Mutations in a minibinder against a putative GntR-family transcriptional regulator

The target was a putative GntR-family transcriptional regulator from Actinomycetes.

Target sequence: MAIPAERPQLSEEVAATLRGRIMSGDLRPGARIRLEEVAAQLGVSITPVREALLTLRGEDMVELEPRKGYVVSPLSKQDVIDLFQLQGNIAGELAARVAERITGPQLTEITLADRALARAARARRTGDIERLEFEFHRSINLVAQARKLSWFLHVATRYTPARFYAADPAWRDGMRDDHEALLAAFGAHDAATARAVMTRHFTDGAELLVKHLDELGIWA

Starting binder sequence: MNFSRRQLRRFFRIMYTPYKLEMQAEGIPFDSPDTPAAIELKNAFRYFFGLSPSYDLNEFLKD

The two are predicted to dock like this:
Amino acid sequence: MAIPAERPQLSEEVAATLRGRIMSGDLRPGARIRLEEVAAQLGVSITPVREALLTLRGEDMVELEPRKGYVVSPLSKQDVIDLFQLQGNIAGELAARVAERITGPQLTEITLADRALARAARARRTGDIERLEFEFHRSINLVAQARKLSWFLHVATRYTPARFYAADPAWRDGMRDDHEALLAAFGAHDAATARAVMTRHFTDGAELLVKHLDELGIWA
Amino acid sequence: MNFSRRQLRRFFRIMYTPYKLEMQAEGIPFDSPDTPAAIELKNAFRYFFGLSPSYDLNEFLKD
Repeated sequence: MAIPAERPQLSEEVAATLRGRIMSGDLRPGARIRLEEVAAQLGVSITPVREALLTLRGEDMVELEPRKGYVVSPLSKQDVIDLFQLQGNIAGELAARVAERITGPQLTEITLADRALARAARARRTGDIERLEFEFHRSINLVAQARKLSWFLHVATRYTPARFYAADPAWRDGMRDDHEALLAAFGAHDAATARAVMTRHFTDGAELLVKHLDELGIWA
Repeated sequence: MNFSRRQLRRFFRIMYTPYKLEMQAEGIPFDSPDTPAAIELKNAFRYFFGLSPSYDLNEFLKD
């Protein structure tokens, strides 16, 4: 019997929602976050919202201001570039290790998972794309057998506005090209190519997000 | 991979709180940055970023 995936706590779901809104520009720097309004919007009590904001404060995503309460922290272009550089470096190293270690059966399994993602991308089912993209990366990173490095990547990618990317045609097309190149590199045991493609996957993502946020004029 | 002190501070802070919450949810003591689990996190961070074993990460947790 397979053990069910760990269920996220409600506060973690609230925090992830707020992170996505901040990183996509939907919640702008300096905006006040009112606990009661968030609780009502998300259909939850105040408690998980308060817990989420404490988490986000520890991450420098929000600040607790005298008289204002919680406000969204300044977000700079360099902050976005730095976060995605971190993601790309970690993911690139993991991909290189996967290329060195991957077996034929493992590659077959990952290829089948990617075909499901390709179908979701063609159908423009953004929720499925978001989920299947996460699962694709998780499944290949398990092959790397680098638990703490995989955990660092997981934490860093909490700042990726996955719904924004899944809805963006340029990102979807680039993701398909990157996955094709990755699977080929894995089959060839080509660590250098796997590293380069995976690193570029994240840094190209940063360029798309920076362009979007430039257009929204959210930089401090 | 050469990150500035400011970048390392941000990265460590985004790693620390989720790890603390995960350990506490599993019943593992994590009530200061010097508990065994926190020391393990700090050492993993130092190793990945090529930092000395004594690099002062506790300083990054001050507001």

All structures and changes in binding described here were predicted by computation, and none was measured.

The first candidate, M15W/P18Y, enlarged two residues in the binder's first helix. Met15 had contacted the target's Trp151, Phe152 and Val155, and Pro18 its Val155 and Arg158. The pair was predicted to impair binding relative to the starting design. The complex could not be modelled reliably; crowding was a plausible cause, but neither mutation could be singled out.

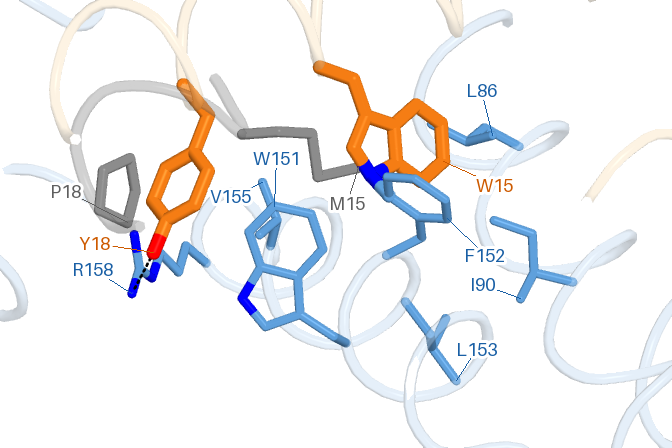
M15W/P18Y near the target's Trp151, Phe152, Val155 and Arg158, with old side chains in gray, new ones in orange and target residues in blue. Here and below, any dashes link polar atoms that lie close in one sampled model; some don't hold up in repeat predictions, and the text doesn't count them.

R13L/F48M replaced an arginine that formed a salt bridge with target Asp60 and a second-helix phenylalanine that lay against target Ile90, Leu149 and Phe152. This candidate underperformed in silico, and its placement was uncertain. Loss of the charge pair, a more flexible side chain at position 48, or both may have been responsible.

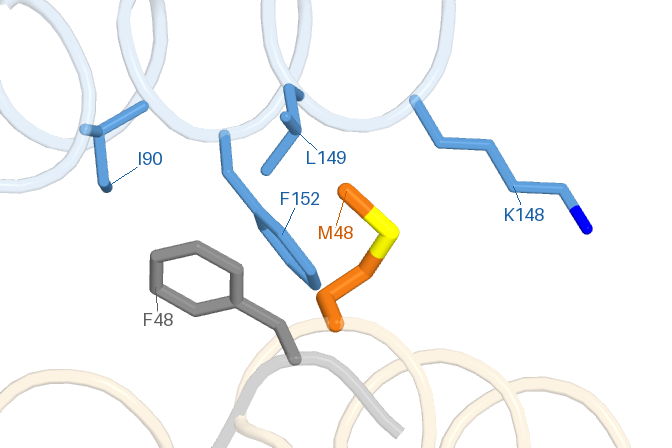
F48M beside the target's Ile90, Leu149 and Phe152.

F11I removed a first-helix ring that rested on the target's Asp82 and Leu86. The result was a predicted loss. No dependable structure emerged, but the shorter, branched isoleucine probably could not fill the space left by the ring.

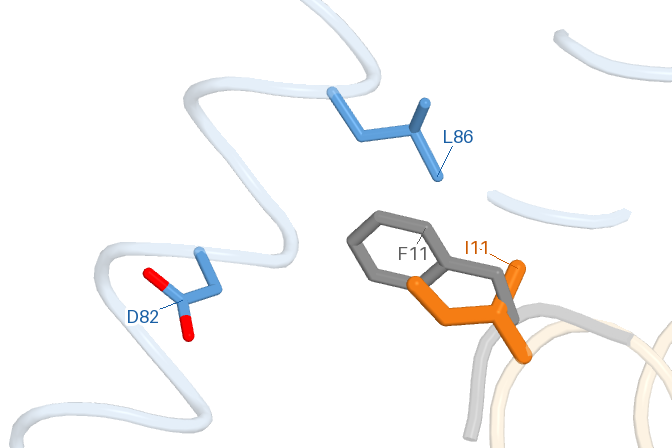
F11I with the target's Asp82 and Leu86.

In the second helix, F49L changed another residue in contact with target Leu86. It was expected to reduce affinity. Leucine kept the position hydrophobic, which suggested a problem of shape, although its contacts could not be established.

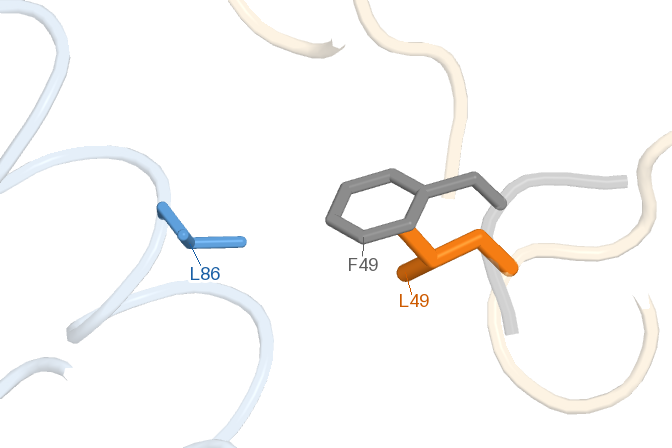
F49L next to the target's Leu86.

Q7H altered a first-helix glutamine that touched target Asp82 and hydrogen-bonded to it. The mutation was predicted to be damaging. The binding geometry was unresolved, but a rigid imidazole ring may have fitted poorly so close to the target's helix.

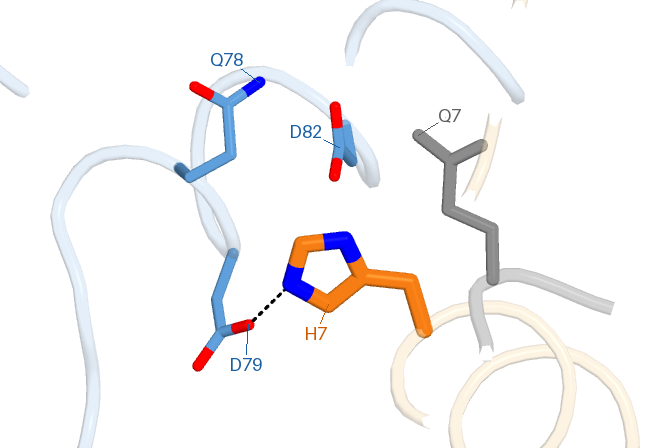
Q7H near the target's Gln78, Asp79 and Asp82.

M15L/F48R changed the methionine facing target Trp151, Phe152 and Val155 together with the phenylalanine facing target Ile90, Leu149 and Phe152. A predicted loss followed, leaving the starting sequence as the best design so far. The model gave no trustworthy arrangement. A charge on this hydrophobic patch was likely to be costly, though the leucine could also have contributed.

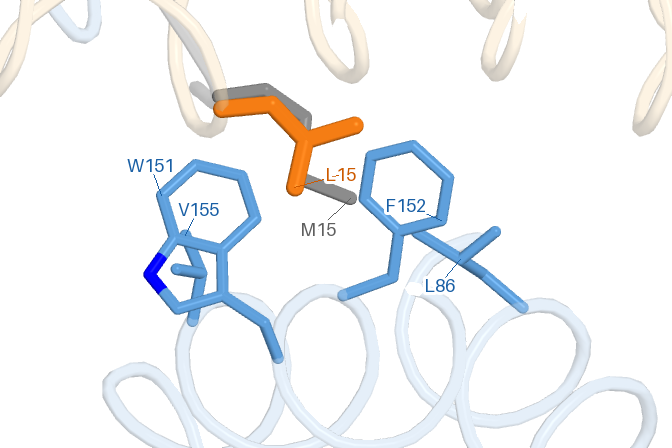
M15L among the target's Leu86, Trp151, Phe152 and Val155.

P18D put an acid in place of the proline that contacted target Val155 and Arg158. It was predicted to impair binding, and the binder could not be positioned with confidence. Stripping water from a carboxylate beside the valine may have cost more than any attraction to the arginine returned.

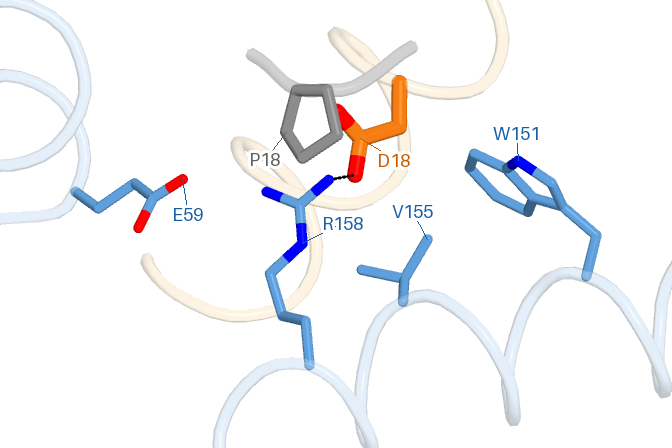
P18D with the target's Glu59, Trp151, Val155 and Arg158.

T17S/P18G trimmed both that proline and the neighbouring threonine, which lay against target Thr55. The pair was predicted to be tolerated, without a clear advantage, and was not kept. Ser17 touched and hydrogen-bonded to target Glu59, while Gly18 made only marginal contact. Binder Glu22 gained packing against target Trp151 and a salt bridge to target Arg158, which may have offset the sparse contact and helical flexibility of glycine.

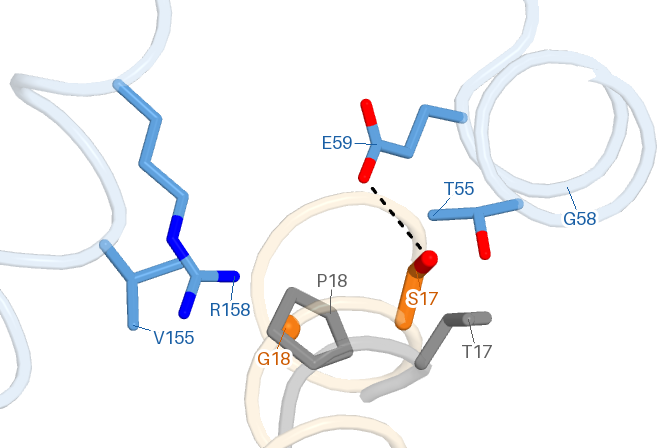
T17S/P18G near the target's Thr55, Glu59, Val155 and Arg158.

P18A offered the target's Val155 and Arg158 a methyl group instead of the proline ring. This candidate outperformed the starting sequence in silico and became the best design so far. Ala18 sat against target Trp151 and Val155. Alanine probably suited the site because it is small and nonpolar and, unlike proline or glycine, favors a helix.

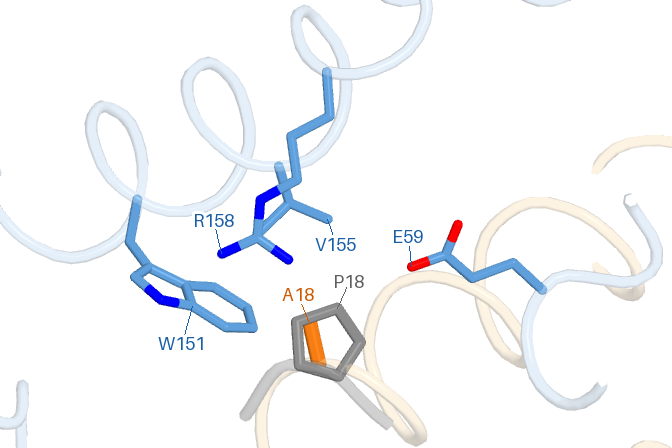
P18A beside the target's Trp151, Val155 and Arg158.

On that background, M15F replaced the methionine lying on target Trp151, Phe152 and Val155. It produced a large predicted gain and was carried forward. Phe15 kept those partners and also reached target Leu86 and Ala156, suggesting that its ring filled the hydrophobic site more completely. Elsewhere, binder Phe3 met target Asp82, and binder Gln7 and Arg13 gained hydrogen bonds to the target's Asp79 and Gly58 backbone, respectively.

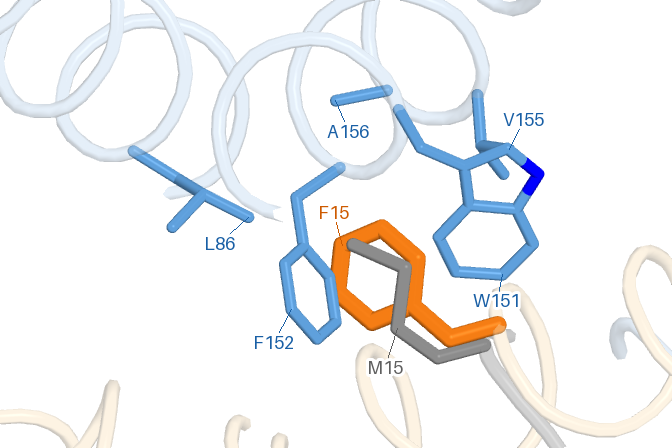
M15F among the target's Leu86, Trp151, Phe152, Val155 and Ala156.

F3N/T17Q combined a loop mutation with one in the first helix. Phe3 had covered target Asp82 and Leu86, while Thr17 had touched target Thr55 and Glu59 and hydrogen-bonded to the Gly58 backbone. The pair was expected to reduce affinity sharply and was dropped. Asn3 made no persistent contact, and Gln17 merely rested on target Gly58. The hydrogen bond from binder Gln7 to target Asp79 and the salt bridge from binder Asp63 to target Arg57 also disappeared. Both mutated sites lost interactions, so either could have driven the result.

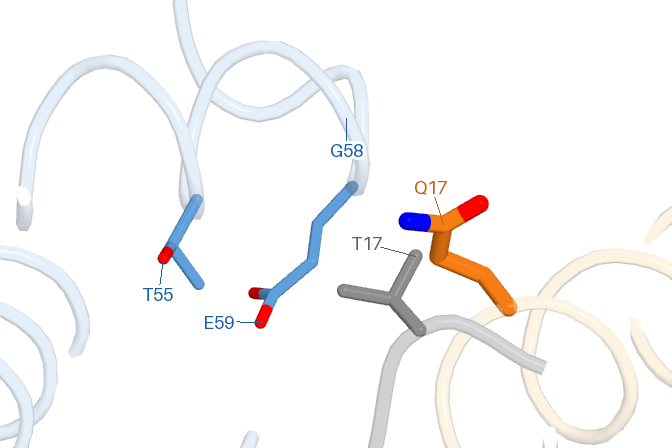
T17Q with the target's Thr55, Gly58 and Glu59.

F48L shortened the second-helix residue that by then contacted target Leu86, Ile90 and Leu149. It was predicted to be advantageous and joined P18A and M15F. Leu48 settled against target Ile90 and Phe152, binder Met1 reached target Leu86, and binder Leu21 drew away from target Thr55. A smaller hydrophobic side chain may have fitted better on a surface now shared with binder Phe15.

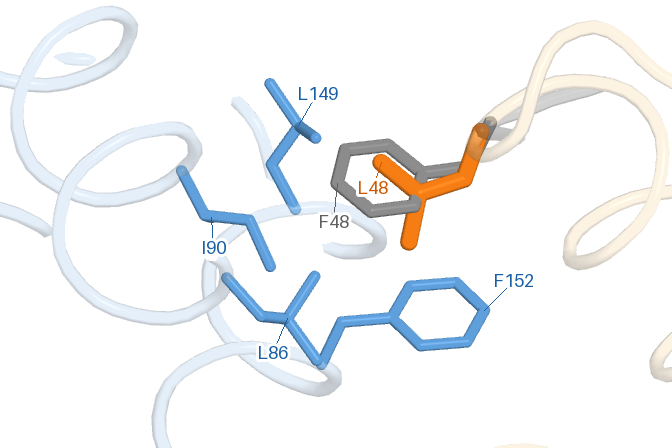
F48L near the target's Leu86, Ile90, Leu149 and Phe152.

M1F changed the binder's N-terminal residue, which touched target Leu86 and Asn89. Predicted binding was essentially unchanged, so methionine stayed. Phe1 had the same partners, and a ring apparently added little at the end of a loop.

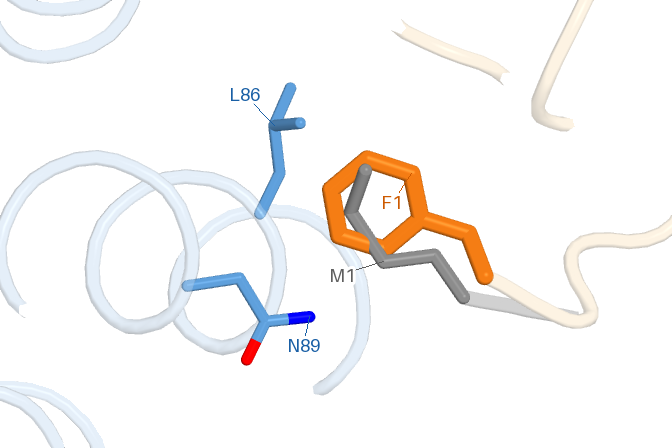
M1F beside the target's Leu86 and Asn89.

Y19K exchanged a first-helix tyrosine lying against target Trp151 for lysine. The mutation was neutral in silico and was not adopted. Lys19 still contacted the tryptophan, presumably through its aliphatic stem. Binder Ala18 gained contact with the same ring, whereas binder Thr17 lost target Thr55 and binder Asp63 lost its salt bridge to target Arg57.

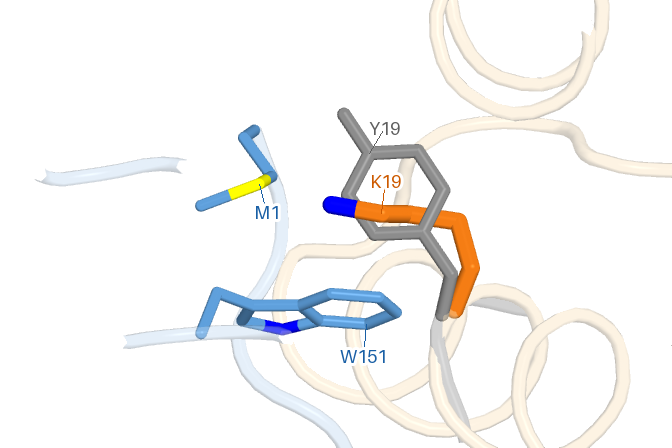
Y19K with the target's Met1 and Trp151.

Further along that helix, L21K replaced a leucine that only grazed target Thr55. It was predicted to be tolerated but did not displace the best design so far. Lys21 leaned on the threonine and hydrogen-bonded to it, while binder Arg13 lost its bond to the target's Gly58 backbone. These changes may have cancelled out.

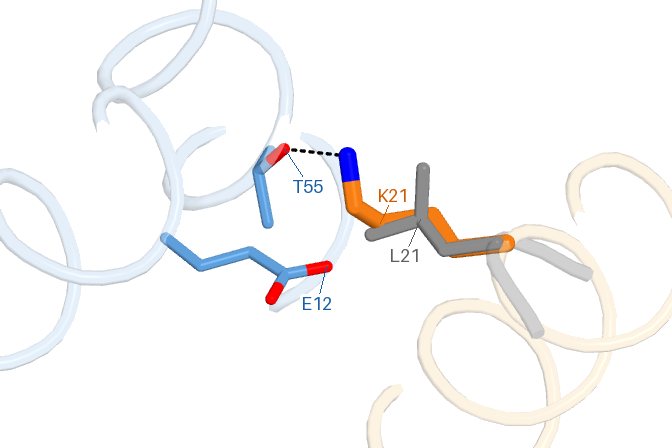
L21K near the target's Glu12 and Thr55.

Q7A/F49I altered both helices. Gln7 had hydrogen-bonded to target Asp79 and touched Asp82, and Phe49 had contacted target Leu86. The pair was predicted to improve binding, and both mutations were retained. Ala7 stayed against target Asp82, while Ile49 scarcely reached Leu86. Binder Phe3 gained contact with target Gln85, binder Arg13 met target Glu59, and binder Arg10 hydrogen-bonded to the target's Asp60 backbone, although binder Met1 left target Leu86. Contacts at the mutated sites did not explain the gain. The smaller side chains may have let the binder settle differently, but neither was tested alone.

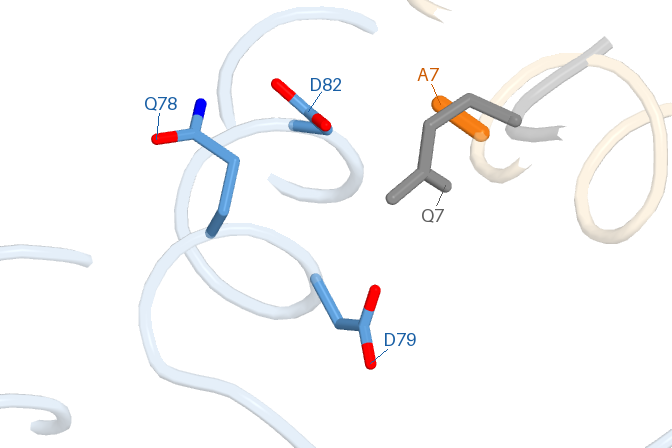
Q7A beside the target's Gln78, Asp79 and Asp82.

R6K substituted lysine for a first-helix arginine that formed a salt bridge with target Asp79. No appreciable change in affinity was expected, and arginine was kept. Lys6 made the same bridge, suggesting that either positive side chain could serve.

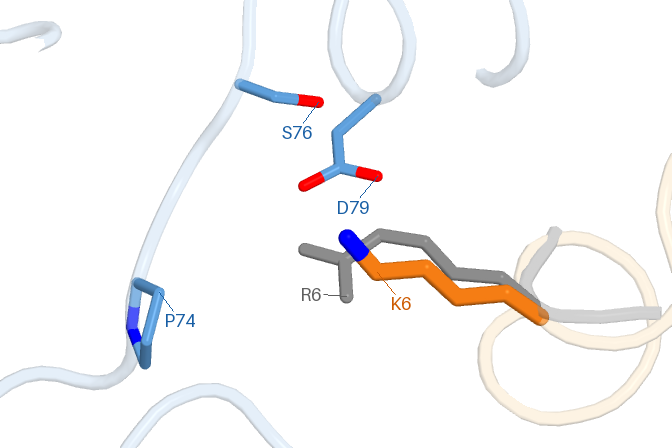
R6K with the target's Pro74, Ser76 and Asp79.

F11Y added a hydroxyl to the ring seated against target Asp82, Leu83 and Leu86. The candidate underperformed the best design so far in silico and was set aside. Tyr11 preserved those contacts and added hydrogen bonds to the target backbone at Asp82 and Leu83, so the contacts alone did not account for the loss. Burying the hydroxyl may have cost more than these bonds repaid.

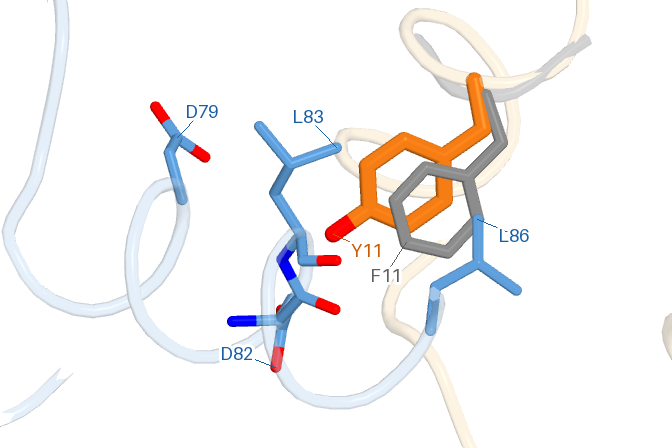
F11Y among the target's Asp79, Asp82, Leu83 and Leu86.

The best design overall carried Q7A/M15F/P18A/F48L/F49I. It far outperformed the starting design in silico, and its interface was modelled with confidence.

Final binder sequence: MNFSRRALRRFFRIFYTAYKLEMQAEGIPFDSPDTPAAIELKNAFRYLIGLSPSYDLNEFLKD

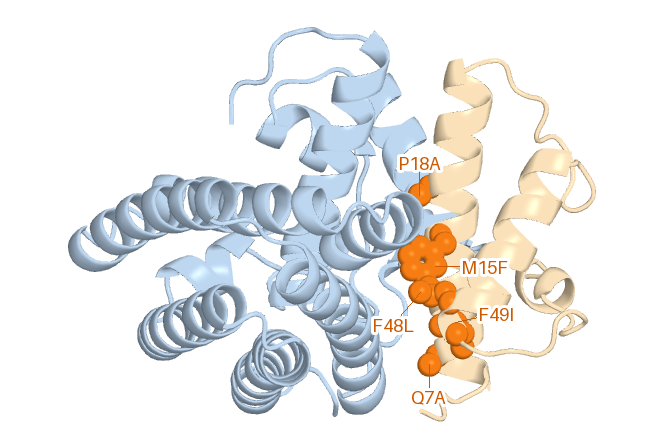
The whole final complex, with the target in pale blue, the binder in pale orange and side chains that differ from the start as orange spheres.

Taken together, the predictions favored closely fitted nonpolar side chains on the target surface around Leu86, Ile90, Trp151, Phe152 and Val155. In the binder, this meant phenylalanine at positions 11 and 15, a small helix-forming alanine at 18 and leucine at 48, with Ala7 and Ile49 supported only as a pair. Around this core, the preferred model set binder Arg6 and Arg10 against target Asp79, binder Arg9 and Arg13 near target Asp60, and binder Asp63 against target Arg57. It also retained binder Phe3 and Thr17, whose joint replacement brought a large predicted loss. Binder positions 1, 6, 19 and 21 tolerated the alternatives tried.

The predictions disfavored isoleucine or tyrosine at binder position 11, aspartate at 18 and, on the starting background, histidine at 7 or leucine at 49. They also disfavored bulky rings at 15 and 18 together, and the pairs that removed Arg13 or put a charge at 48. Added hydrogen bonds did not by themselves improve predicted binding, and the clearest gain came from matching a hydrophobic side chain to the space available.